# Reading the interface between a minibinder and a VOC family protein

The target is a VOC family protein from Nocardiaceae: MSVNKSNPPFAHPNQVPVGTTPPIFSDTLQIGIIVRNLDETMRTYIDDYGIGPWTVYDFNDETVDEMIVDGAPQRYSMRLATAMIGKLQWELIEPTSGDTIYSRFLAEHGEGVQHIALDVDNYEHTVDRLHALGKKSTQSGRMGGVTYSYFSTESDLKVAIELYSQKLS

The starting design is a 68-residue minibinder: NAEEKLKIFLYVGFPLMRKLERKIEELSGGDPDFDIDEAAESDPEFKELMEQFREQMKMMEDLMKQMQ

The site consists of target strands and neighbouring loops. Binder helix 1 lies across a largely hydrophobic surface, including the target's L29, Y57, F59, M84 and M143, and reaches its acidic D27, D119 and D121. Binder helix 3 approaches the target's L168. All structures and binding outcomes here are computed, not measured.

## Trial 1: K7A

With K7A, the binder is predicted to bind less strongly. The helix 1 lysine lies against the target's T55 and Y57 and hydrogen-bonds to the V56 backbone. Alanine keeps only the Y57 contact, probably because it lacks both the reach and the donor group. K7 stays.

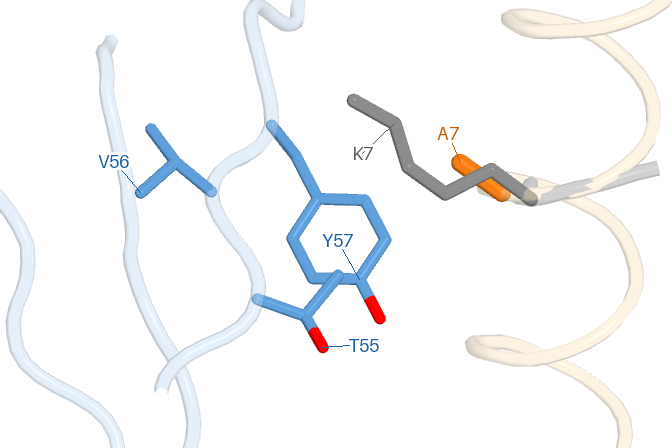
K7A beside target T55, V56 and Y57, with the old side chain gray, the new one orange and target residues blue. Dashes in these pictures mark polar contacts in a single prediction; some don't hold up in repeat predictions, and the text doesn't count them.

## Trial 2: F9Y and Q52V

F9Y and Q52V tighten the predicted hold. On helix 1, tyrosine reaches the target's G144, where phenylalanine had no consistent partner. On helix 3, glutamine only grazes target Q166, whereas valine nestles against Q166, K167 and L168. Either could help by burying more surface, and both are carried forward.

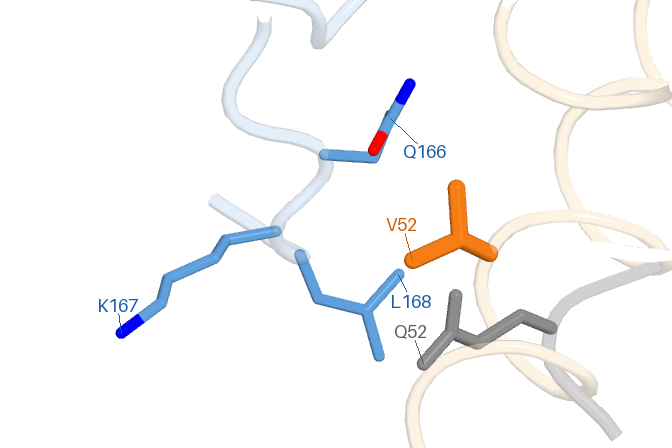
Q52V with target Q166, K167 and L168.

## Trial 3: V12M

According to the prediction, V12M binds better than the best design so far. This helix 1 valine touches the target's M143 and V146; methionine retains both and extends to Y148. A longer, flexible hydrophobic chain seems to fill this patch more completely. The change is kept.

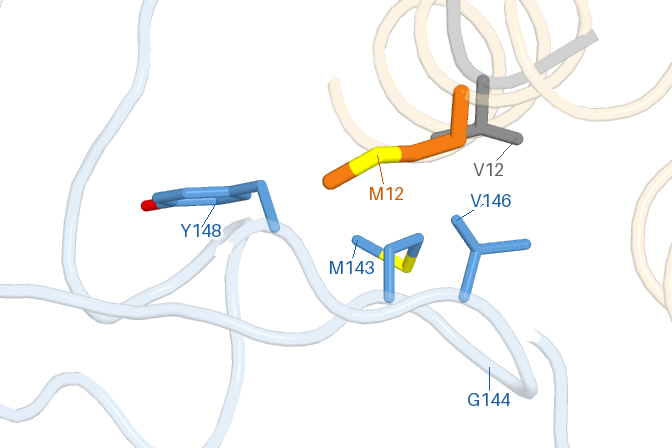
V12M with target M143, G144, V146 and Y148.

## Trial 4: K5Y

Introducing K5Y decreases predicted affinity. The helix 1 lysine only brushes the target's E62 and T63, and tyrosine just skims E62, so these contacts explain little. Losing a positive charge near E62 may matter, as may binder I8 slipping off target Y57. K5 is retained.

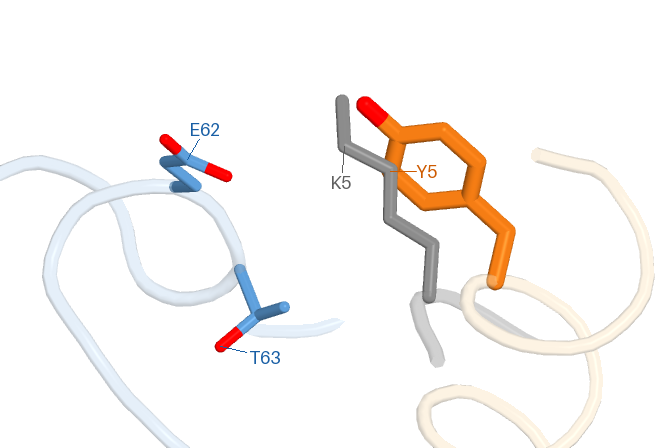
K5Y with target E62 and T63.

## Trial 5: K7E and Q56M

Given K7E and Q56M, the variant is expected to fall short of the best design so far. Glutamate cannot donate the lysine's hydrogen bond to the target's V56 backbone. On helix 3, Q56 hydrogen-bonds to the backbone of target M143 and G145, while methionine merely touches V146. Either loss could be responsible, and neither change is kept.

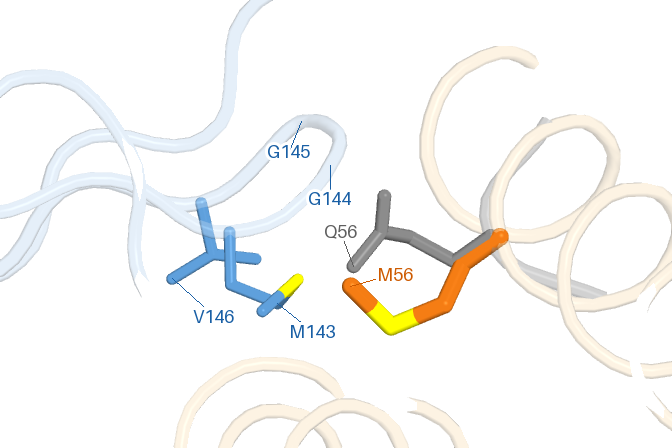
Q56M with target M143, G144, G145 and V146.

## Trial 6: F14V and L49F

Following F14V and L49F, predicted binding is much weaker. The F14 ring on helix 1 covers the target's L29, M84 and Q89, but valine hardly reaches Q89. On helix 3, phenylalanine loses the leucine's contact with target Q166. Uncovering the hydrophobic patch is a plausible cause, though the changes are not tested separately. Both are dropped.

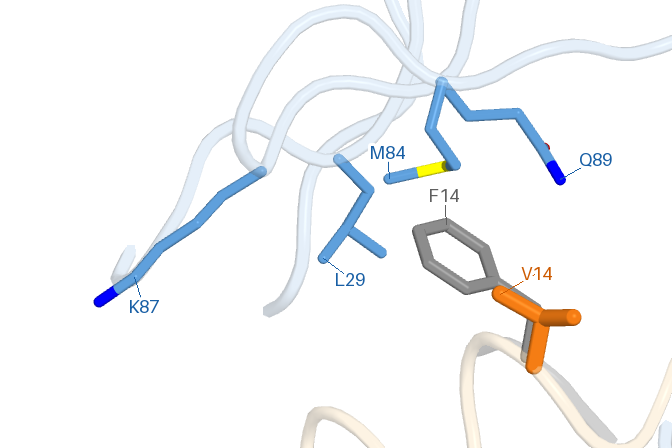
F14V with target L29, M84, K87 and Q89.

## Trial 7: K19H and K23M

With K19H and K23M on helix 1, the binder is predicted to bind more strongly. Histidine trades a salt bridge to the target's D119 for hydrogen bonds to D119 and Q166, keeping the bond to the V120 backbone. Methionine rests against target D121, replacing another salt bridge. Close fit may matter more here than charge pairing. Both changes join the best design so far.

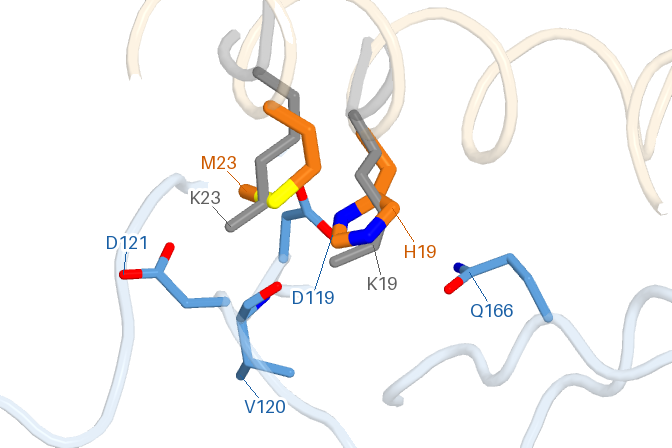
K19H and K23M with target D119, V120, D121 and Q166.

## Trial 8: I8V and R18E

I8V and R18E greatly loosen the predicted hold, and the variant cannot be placed reliably on the target. Beforehand, I8 touches the target's Y57, F59, T63 and M143, and R18 forms a salt bridge with its D27. Valine may underfill the first site and glutamate may repel D27, but no dependable contacts confirm either idea. Neither helix 1 change is kept.

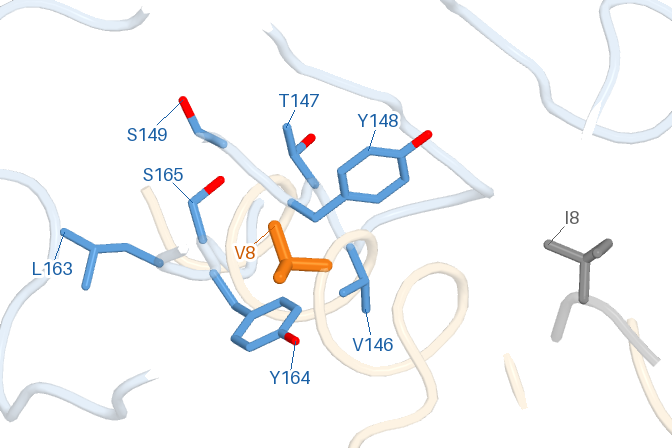
I8V, with the variant laid onto the earlier design's pose, shown with target V146 to S149 and L163 to S165.

## Trial 9: K5Y and Q56S

The prediction has the K5Y and Q56S variant binding far worse than the best design so far. Tyrosine exchanges the lysine's contact with target M143 for a hydrogen bond to the E62 backbone. Serine, apparently too short, loses the glutamine's grip on the target's M143 to V146 stretch. K5Y was already unfavorable in an earlier design, so Q56S cannot take all the blame. Both are discarded.

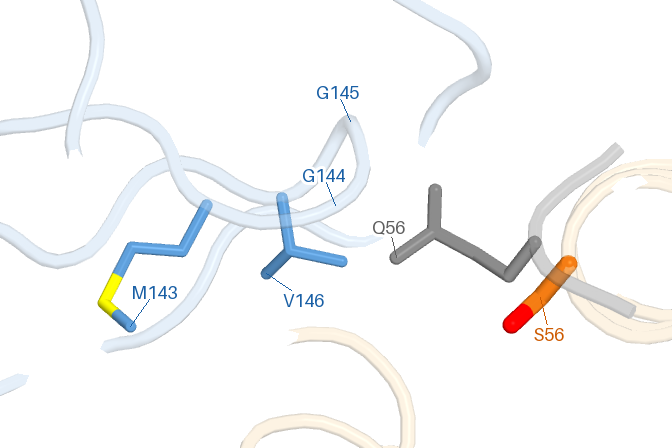
Q56S with target M143, G144, G145 and V146.

## Trial 10: R18N

Introducing R18N leaves predicted affinity about unchanged. Asparagine still touches the target's L29 but gives up the D27 salt bridge and a hydrogen bond to the K87 backbone. These bonds appear dispensable, so their loss alone is unlikely to explain trial 8. With no clear gain, R18 stays.

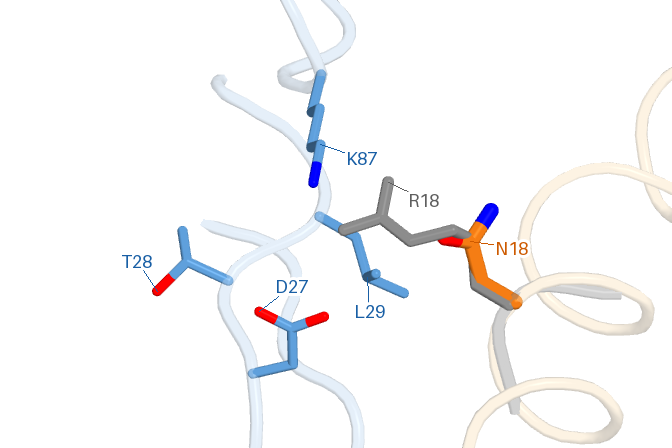
R18N with target D27, T28, L29 and K87.

## Trial 11: P15V

Given P15V, the variant is expected to fall far short of the best design so far. Both residues touch the target's Y164, so the direct contact does not explain this. Proline often bends a helix, and replacing it may reshape helix 1; consistent with that, binder L16 moves from target V146 to Q166. P15 remains.

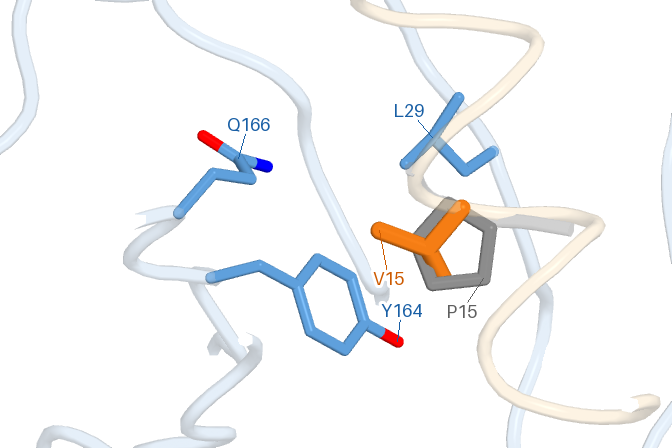
P15V with target L29, Y164 and Q166.

## Trial 12: E26L and E55N

Following E26L and E55N, the binder is predicted to bind more weakly. Leucine removes a helix 1 negative charge near the target's D121, which would ordinarily seem helpful. On helix 3, asparagine touches target L168 but loses the glutamate's hydrogen bond to S169. That loss might outweigh any relief of repulsion. Neither change is carried forward.

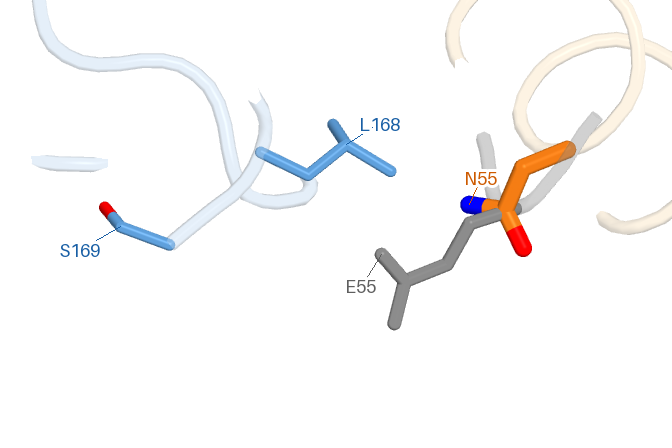
E55N with target L168 and S169.

## Trial 13: E4Q and I8Y

With E4Q and I8Y, predicted binding is far weaker. Glutamine removes a helix 1 negative charge near the target's D58. Tyrosine keeps the isoleucine's partners and adds a hydrogen bond to the D58 backbone, so the local contacts give no explanation. The larger ring may displace the helix, since binder K5 and Y9 leave target M143. Both changes are set aside.

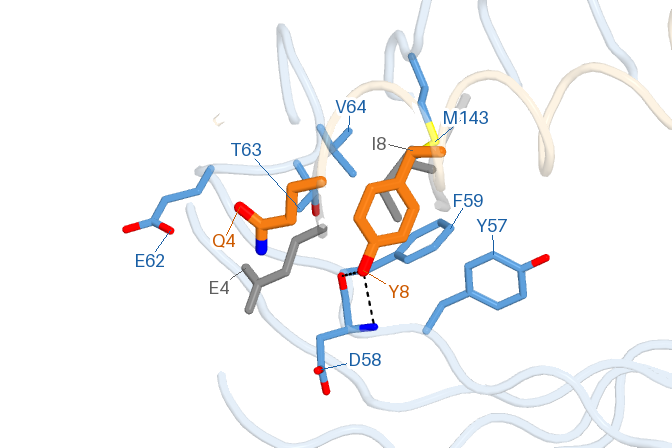
I8Y and E4Q with target Y57, D58, F59, E62, T63, V64 and M143.

## Trial 14: N1L and I8A

N1L and I8A leave the predicted hold much looser. At the binder's N-terminus, neither residue engages the target. Alanine at position 8 keeps target M143 but loses Y57, F59 and T63. Lost hydrophobic packing is the likelier cause, although I8A is not tested alone. The best design so far stands.

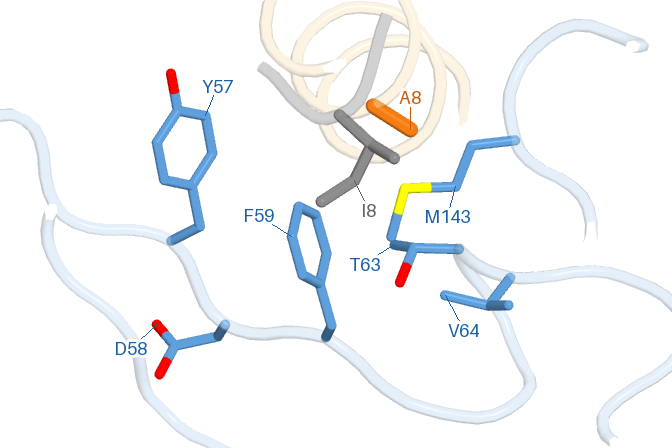
I8A with target Y57, D58, F59, T63, V64 and M143.

## Trial 15: Y11M and E51A

According to the prediction, the Y11M and E51A variant binds about as well as the best design so far. On helix 1, methionine keeps the target's Y57, F59 and L80 but loses T82 and the tyrosine's hydrogen bond to E91. On helix 3, alanine still touches target L168. Hydrophobic filling may suffice at position 11, unless the changes offset each other. Neither is adopted.

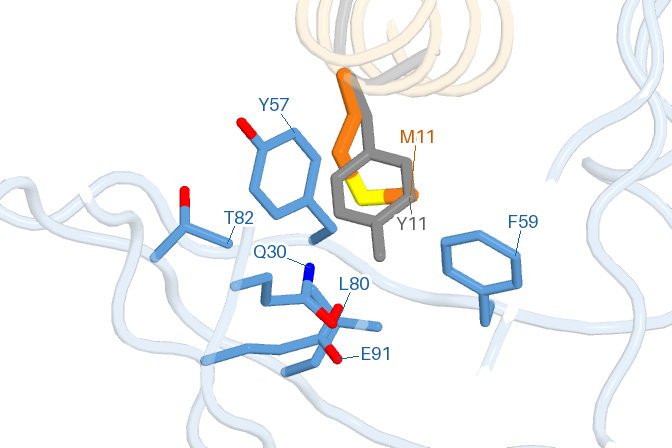
Y11M with target Q30, Y57, F59, L80, T82 and E91.

## Trial 16: E51M

Introducing E51M leaves predicted affinity essentially as it was. Methionine lies against the target's L168, just as glutamate and alanine do. This contact seems to depend little on side-chain length or charge. E51 stays.

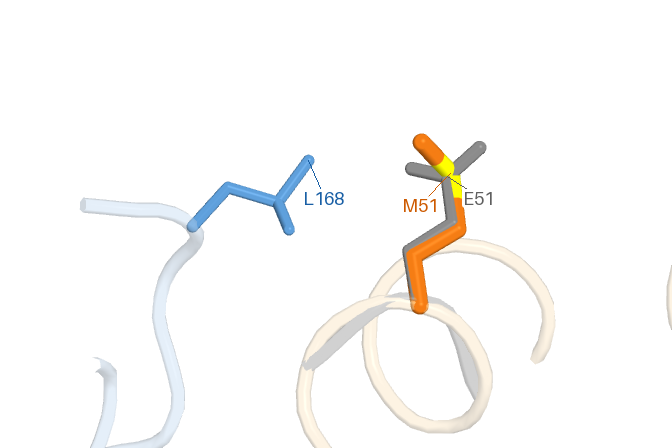
E51M with target L168.

## Trial 17: Q56L

Given Q56L, the variant is expected to fall well short of the best design so far. Leucine cannot form the glutamine's hydrogen bonds to the backbone of target M143 and G145, and it also loses G144 and V146. Methionine and serine lose those bonds too, suggesting that this position needs both reach and a polar tip. Q56 is retained.

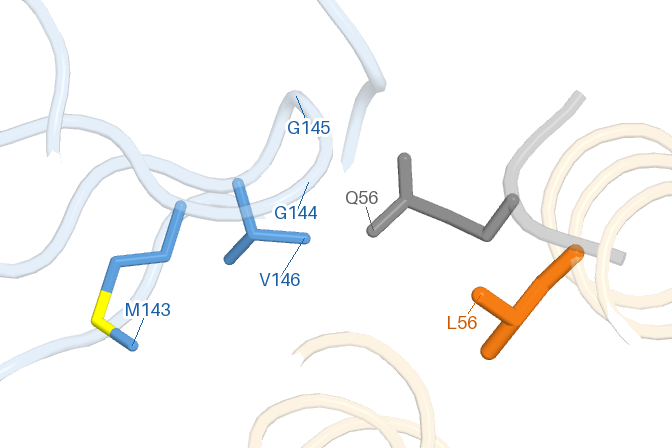
Q56L with target M143, G144, G145 and V146.

## What the target wants from a binder

The best design overall carries F9Y, V12M, K19H, K23M and Q52V. It has a confidently modelled interface and is predicted to bind far better than the start.

Final sequence: NAEEKLKIYLYMGFPLMRHLERMIEELSGGDPDFDIDEAAESDPEFKELMEVFREQMKMMEDLMKQMQ

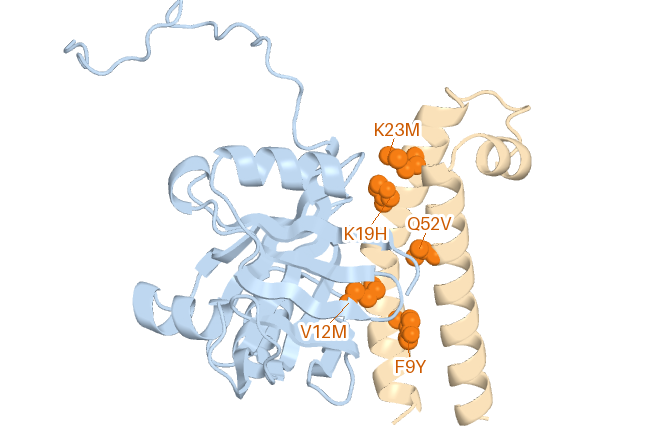
The whole final complex, with the target pale blue, the binder pale orange and side chains that differ from the start as orange spheres.

On binder helix 1, the predictions favor well-fitted hydrophobic side chains: isoleucine at 8 against target Y57 and F59, methionine at 12 reaching Y148, and phenylalanine at 14 over L29 and M84. They also favor proline at 15, perhaps for helix shape. The evidence for I8 and F14 comes only from paired changes.

Among polar residues, the predictions favor binder K7 and Q56, both long enough to hydrogen-bond to target backbone. Binder H19 with M23 suits the surface around target D119 and D121, while Y9 with V52 adds packing at target G144 and Q166 to L168. Each pair is supported only as a pair.

Binder position 51 appears tolerant, 18 accepts asparagine, and 11 may accept methionine. The predictions argue against tyrosine at 5, valine at 15, and giving up the backbone hydrogen bonds from 7 and 56. More tentatively, they discourage resizing position 8, shrinking 14, or placing a negative charge at 18 beside the target's D27.